Target, a CENP-V/GFA domain-containing protein from Auriculariales: MPPAFTTEPPVFLGLGAFKHHTYTGGCHCGRVKFDCVAPPPDELVVRECTCSWCMKRGALLIYLKSECLTWTKGGWEDLTTYKWNFGQAHHAFCPACGIQVGTTFQDVVIINARCIDNFPVDIHDLKQTYFDGKNLIPLAKGDAASESK

Starting minibinder: QSVEELREELLEMAREIMANAPPEYQSTAMFALINVSDMVQLGYSEEDVAEVARKHLEVLRELRAKIAQ

The predicted pose of the binder on its target:
Amino acid sequence: MPPAFTTEPPVFLGLGAFKHHTYTGGCHCGRVKFDCVAPPPDELVVRECTCSWCMKRGALLIYLKSECLTWTKGGWEDLTTYKWNFGQAHHAFCPACGIQVGTTFQDVVIINARCIDNFPVDIHDLKQTYFDGKNLIPLAKGDAASESK
Amino acid sequence: QSVEELREELLEMAREIMANAPPEYQSTAMFALINVSDMVQLGYSEEDVAEVARKHLEVLRELRAKIAQ
């Protein structure tokens, strides 16, 4: 079952909005580790985006309220932030191993599902959507990465 | 009003806000586009998608009005 329907987008799912399953993950080198609470695998939606940034990194995205993520080792301060376009999405990657772990965007965390260690064996059985970021994301004038595309 | 028409209105509104608004309002516009896109792909009924799209449009119109002040 999808989460209870609200006027809020699914990306604002708080702990009261879905059946809980705890996922564990982190970067490759072990600098950071997290637990995140999200819908169980048969209800979880992962997302791909076609924007220029996402096309280069190939992440599968889970959008949650930041309260759903708990760091069990390290944290955001141990990761390096990349920003482009309007600068509101803070893309965090491990400076030691290069793995893009997640993104913060206000009170939303966007987890790279490929960083989950106890994920179901066949990730291709998850519900998956595609966001046409290439054509739908407005681009900021004056931002070098936005204009080089 | 069809889902396609509501999605086109939502996109136009989101582009206007993202082009003219302070950065902190842009997440609301971006997430509205993502949410409606997801609902269509996940097979929600046209009635449910239209209702959510209208609610997003209402929120974005209120933001636009606040920005114009």

All structures and binding effects here are computed predictions, not measurements.

## Round 1: V49I and V52T

Does binding rise after V49I and V52T?

Prediction: Yes, it rises, and this variant becomes the running best. In the binder's helix 3, position 49 makes no lasting target contact with either side chain, while the more polar Thr52 gives up valine's packing against target Phe5. The contacts do not explain the gain.

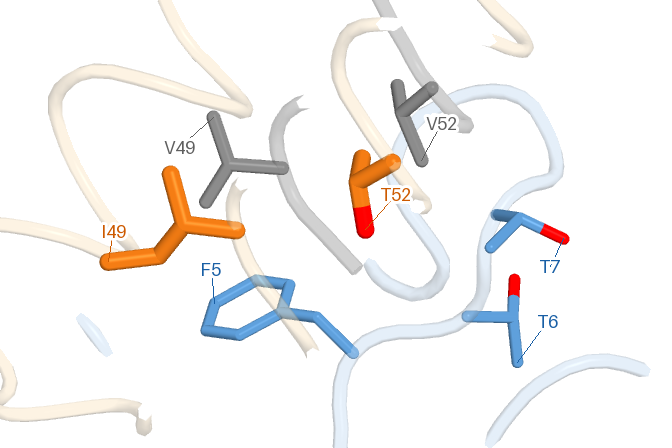
V52T and V49I with target Phe5, Thr6 and Thr7; old side chains are gray, new ones orange and target residues blue. Dashes in these pictures mark polar contacts in a single prediction; the discussion ignores those that don't recur across predictions.

## Round 2: S27F and L42D

Is the S27F, L42D variant better, worse or tied?

Prediction: Far worse, with no reliable bound structure. In the running best's helix 2, Ser27 packs against target Phe105 and hydrogen-bonds to Gln106, while Leu42 rests on target Thr129. Phenylalanine cannot form that side-chain bond, and aspartate replaces a nonpolar contact with a charge. Either could be responsible.

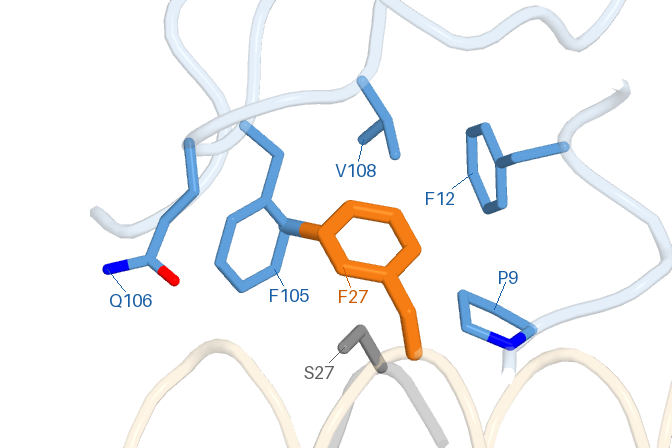
S27F with target Phe105, Gln106 and Val108.

## Round 3: A19L and N35E

Should we expect A19L with N35E to keep, gain or lose binding?

Prediction: Likely to gain binding, so both mutations carry forward. In helix 1, binder Ala19 only grazes target Pro138, whereas leucine packs against it. In helix 2, Asn35 skims target Phe5 and Pro10, while Glu35 packs against Pro10 and Phe12. Longer reach plausibly helps, although the binder shifts and its Arg15 loses a hydrogen bond to the target's Asn135 backbone.

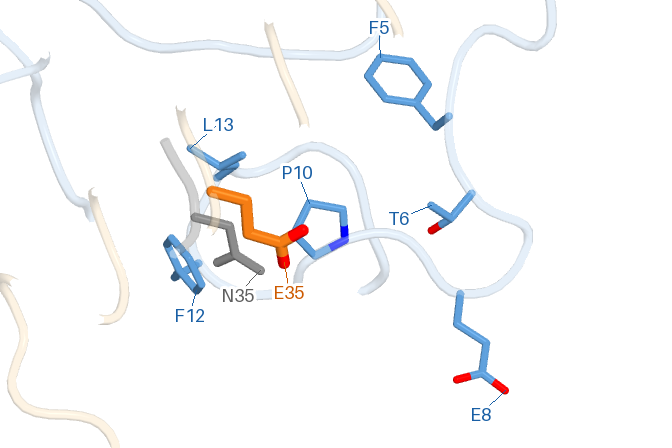
N35E with target Phe5, Pro10 and Phe12.

## Round 4: P23I and V59F

Can P23I with V59F be regarded as beneficial for binding?

Prediction: No, it is detrimental. Binder Ile23, in helix 2, keeps proline's contact with target Gln88 and adds a backbone hydrogen bond to Gln106. In helix 3, however, Val59 packs against target Thr6, whereas phenylalanine only brushes Thr7 and Glu8. Binder Gln26 also leaves target Phe86. The lost packing may outweigh the gains.

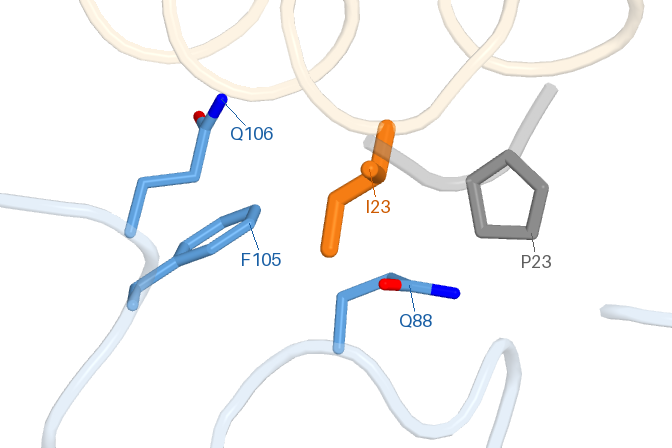
P23I with target Gln88, Phe105 and Gln106.

## Round 5: E24I and D38F

Does binding rise after E24I and D38F?

Prediction: No, it falls sharply, and the binder cannot be placed with confidence. In the running best's helix 2, Asp38 forms a salt bridge with target Arg47, hydrogen-bonds to Thr129 and packs against Phe12. Phenylalanine can make neither polar bond. Binder Glu24 bonds to target Gln106 through its backbone, which isoleucine retains, so D38F is the likelier cause.

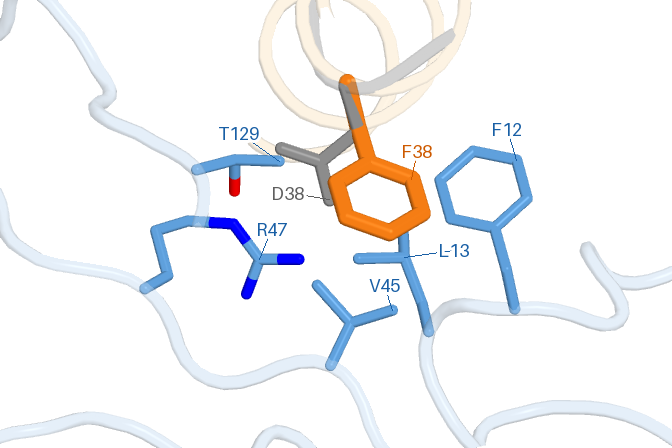
D38F overlaid on the earlier pose, with target Phe12, Arg47 and Thr129.

## Round 6: Y25M and L42R

Which tag fits Y25M with L42R: better, worse or tie?

Prediction: Worse by a wide margin, with no dependable complex. In the running best's helix 2, Tyr25 rests against target Pro2, and Leu42 against target Phe12 and Thr129. Both replacements tried at 42 are charged and accompany large losses, suggesting a preference for nonpolar packing, though neither is tested alone.

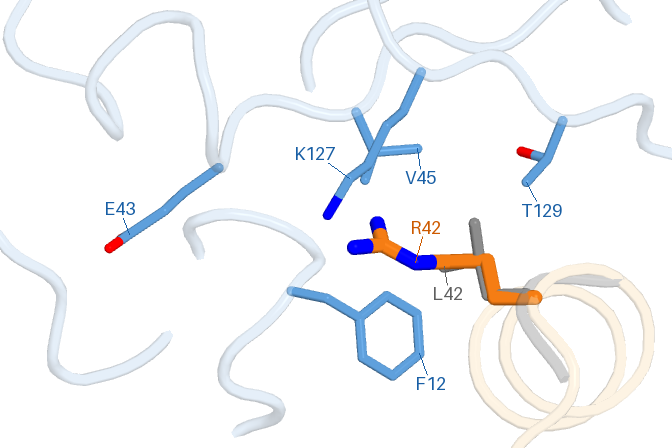
L42R overlaid on the earlier pose, with target Phe12, Val45 and Thr129.

## Round 7: L11A and D38T

Would you expect L11A with D38T to keep, gain or lose binding?

Prediction: Likely to lose a great deal, with no trustworthy placement. Alanine shortens the helix 1 side chain that packs against target Leu136. Binder Thr38 could still hydrogen-bond, but lacks aspartate's charge for target Arg47. A small polar residue may therefore be insufficient there, although L11A could share the blame.

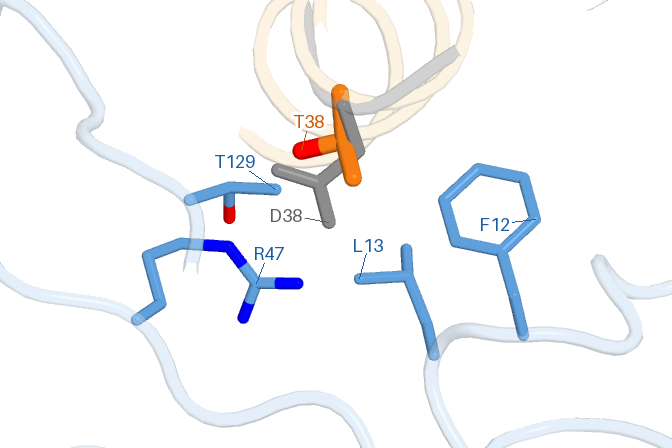
D38T overlaid on the earlier pose, with target Phe12, Arg47 and Thr129.

## Round 8: Q26S and S27E

Do Q26S and S27E help the binder engage the target?

Prediction: No, they are detrimental. In helix 2, Ser26 loses glutamine's packing against target Phe86 and only grazes Phe105. Binder Glu27 reaches target Val108, but loses serine's hydrogen bond to Gln106 and sits near the negatively charged Asp107. Repulsion and lost packing may both contribute.

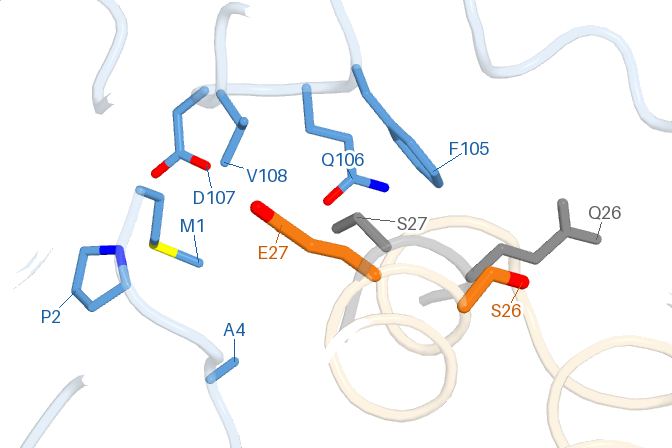
S27E and Q26S with target Phe105, Gln106, Asp107 and Val108.

## Round 9: R15L and K55F

Does binding rise after R15L and K55F?

Prediction: No, it falls. In helix 1, Arg15 lies against target Pro138, which the shorter leucine hardly reaches. In helix 3, Phe55 packs against target Phe5 and Thr6, where lysine has no stable contact. The binder shifts, however, and its Gln41 stops packing against target Tyr130. The added aromatic contact apparently does not compensate.

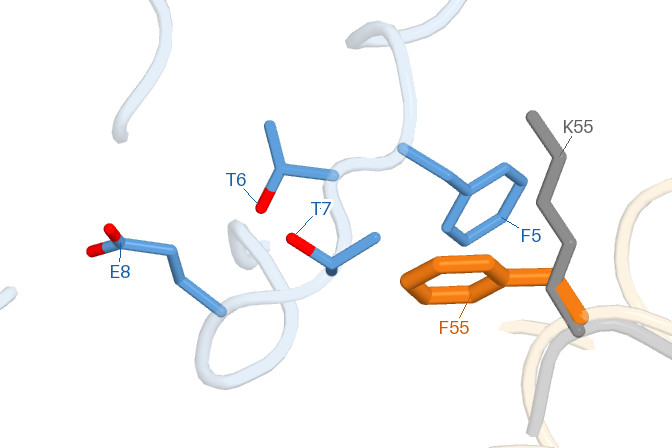
K55F with target Phe5 and Thr6.

## Round 10: M18V and D38I

Is the M18V, D38I variant better, worse or tied?

Prediction: Much worse, and no convincing bound arrangement emerges. Valine has less reach than the helix 1 methionine that packs against target Pro138. Binder Ile38 offers nothing polar to target Arg47 or Thr129, again pointing to the loss of aspartate, though M18V may contribute.

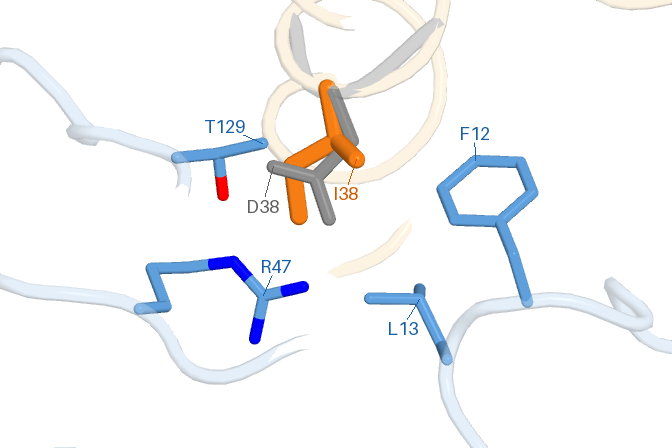
D38I overlaid on the earlier pose, with target Phe12, Arg47 and Thr129.

## Round 11: M18D and L33V

Are M18D and L33V expected to keep, gain or lose binding?

Prediction: Likely to lose binding. Binder Met18 packs against target Pro138, and Leu33, in helix 2, against target Phe131. Both shorter replacements only brush those partners, while contacts rearrange around target Phe105 and Gln106. These nonpolar rings probably favor side chains long enough to cover them.

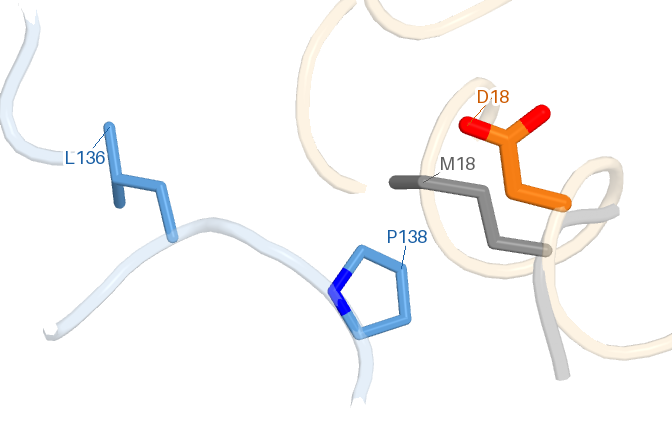
M18D with target Leu136 and Pro138.

## Round 12: L11E and M39I

Can L11E with M39I be considered beneficial for binding?

Prediction: Yes, it is beneficial, and this becomes the running best. Binder Glu11 packs against target Leu136 as leucine does, presumably through its carbon stem. In helix 2, Ile39 drops methionine's faint contact with target Phe12. Binder Gln26 gains target Phe105, while binder Glu35 loses target Pro10. These exchanges do not clearly explain the improvement.

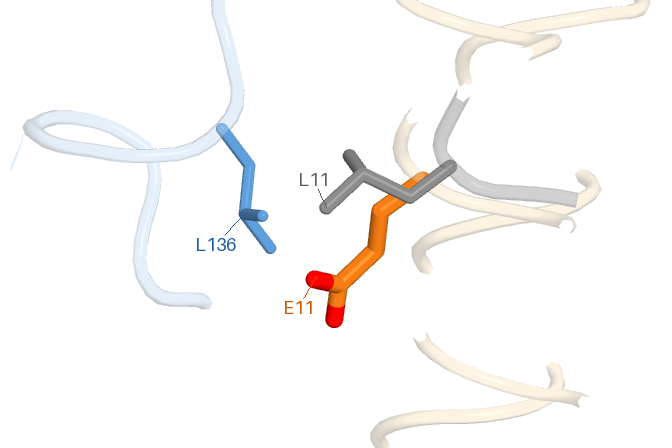
L11E with target Leu136.

## Round 13: P23F and L33F

Does binding rise after P23F and L33F?

Prediction: No, it falls steeply. Binder Phe23 adds packing against target Phe105 and Gln106, and Phe33 reaches target Leu136 as well as Phe131. Yet the binder shifts: its Gln26 loses target Phe86 and Phe105, and its Met30 loses target Ile137. The bulky rings may gain their contacts by displacing helix 2.

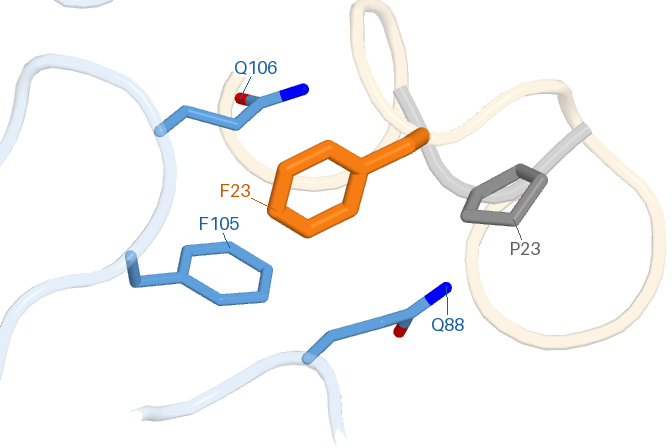
P23F with target Gln88, Phe105 and Gln106.

## Round 14: M13L and E51A

How would you tag M13L with E51A: better, worse or tie?

Prediction: Tie, so the running best stands. Neither binder position 13 in helix 1 nor 51 in helix 3 holds a target contact before or after, which may explain the tolerance. Binder Gln26 loses target Phe105 and binder Glu35 loses target Phe12, without evident cost.

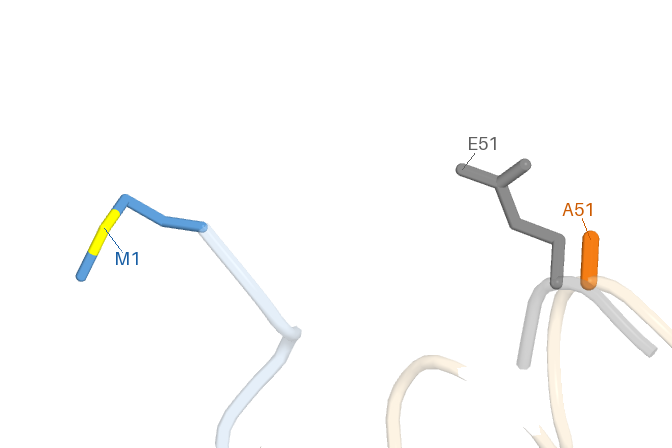
E51A with target Met1.

## Round 15: S27L and K55F

Should S27L with K55F keep, gain or lose binding?

Prediction: Likely to keep it, and neither mutation carries forward. Binder Leu27 trades serine's hydrogen bonds to target Gln106 for packing across Phe105, Gln106 and Val108. Binder Phe55 adds contact with target Thr6, and the binder shifts. Serine thus appears replaceable, perhaps because nonpolar packing offsets the lost bonds.

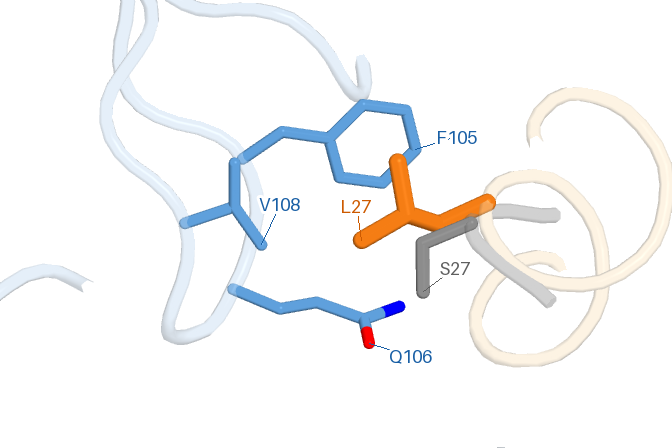
S27L with target Phe105, Gln106 and Val108.

## Round 16: S37Y and Q41L

Are S37Y and Q41L beneficial for engaging the target?

Prediction: No, they are strongly detrimental. In helix 2, Ser37 and Gln41 both hydrogen-bond to the backbone of target Tyr130, in a strand. Binder Tyr37 instead packs against target Leu136, while Leu41 keeps the packing against target Thr129 and Tyr130 but loses its bond. Leaving that backbone without these partners plausibly explains the loss.

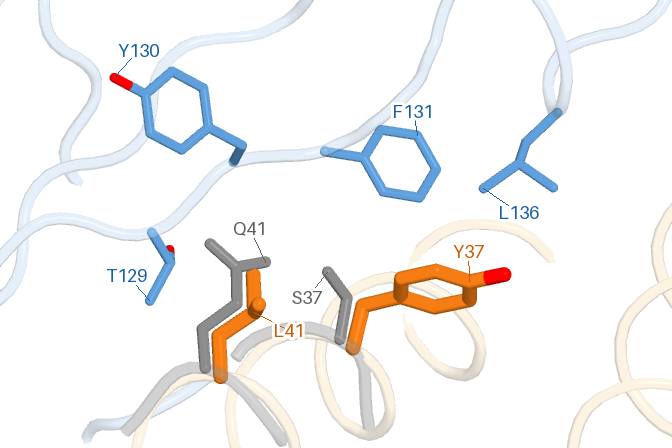
Q41L and S37Y with target Thr129, Tyr130 and Leu136.

## Round 17: S37L and D38Y

Does binding rise after S37L and D38Y?

Prediction: No, it falls drastically, leaving no credible model of the complex. Leucine lacks the hydroxyl that binder Ser37 offers the target's Tyr130 backbone, and tyrosine lacks the charge that binder Asp38 offers target Arg47. Added bulk may worsen the fit.

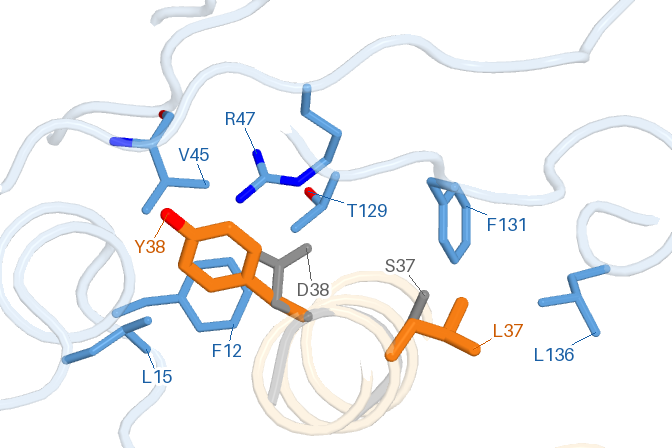
D38Y and S37L overlaid on the earlier pose, with target Arg47, Thr129 and Phe131.

## What the predictions favor

The overall best comes from round 12 and carries L11E, A19L, N35E, M39I, V49I and V52T. It is predicted to bind far better than the start, with a confidently modelled interface, although no mutation is tested alone.

Final sequence: QSVEELREELEEMAREIMLNAPPEYQSTAMFALIEVSDIVQLGYSEEDIAETARKHLEVLRELRAKIAQ

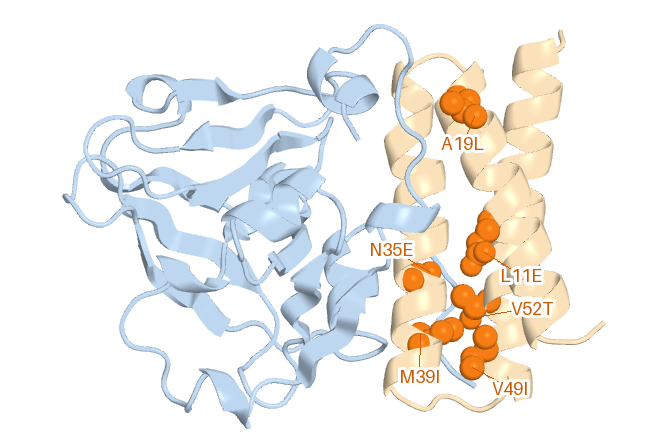
The final complex, with the target pale blue, the binder pale orange and side chains changed from the start as orange spheres.

The predictions favor a polar anchor on helix 2. Binder Asp38 pairs with target Arg47 and Thr129, and every variant replacing it fares far worse. Beside it, binder Ser37 and Gln41 supply hydrogen bonds to the target's Tyr130 backbone.

Nonpolar packing surrounds this anchor. Binder Met30, Leu33 and Ile34 cover target Phe131, binder Phe31 meets target Tyr63 and Val108, and binder Leu42 rests on target Thr129. In helix 1, side chains with reach, Arg15, Met18 and Leu19, lie against target Pro138. Glutamate suits binder positions 11 and 35, packing against target Leu136 and Phe12 respectively. Near target Gln106, the binder appears best served by proline at 23, glutamine at 26 and serine or leucine at 27.

The modelled losses argue against charge at binder position 42, an acid at 27 near target Asp107, shorter side chains at 15, 18 or 33, and bulky rings at 23, 33, 37 or 38. Extra contacts appear to offer little when they cost the hydrogen bonds and packing already in place.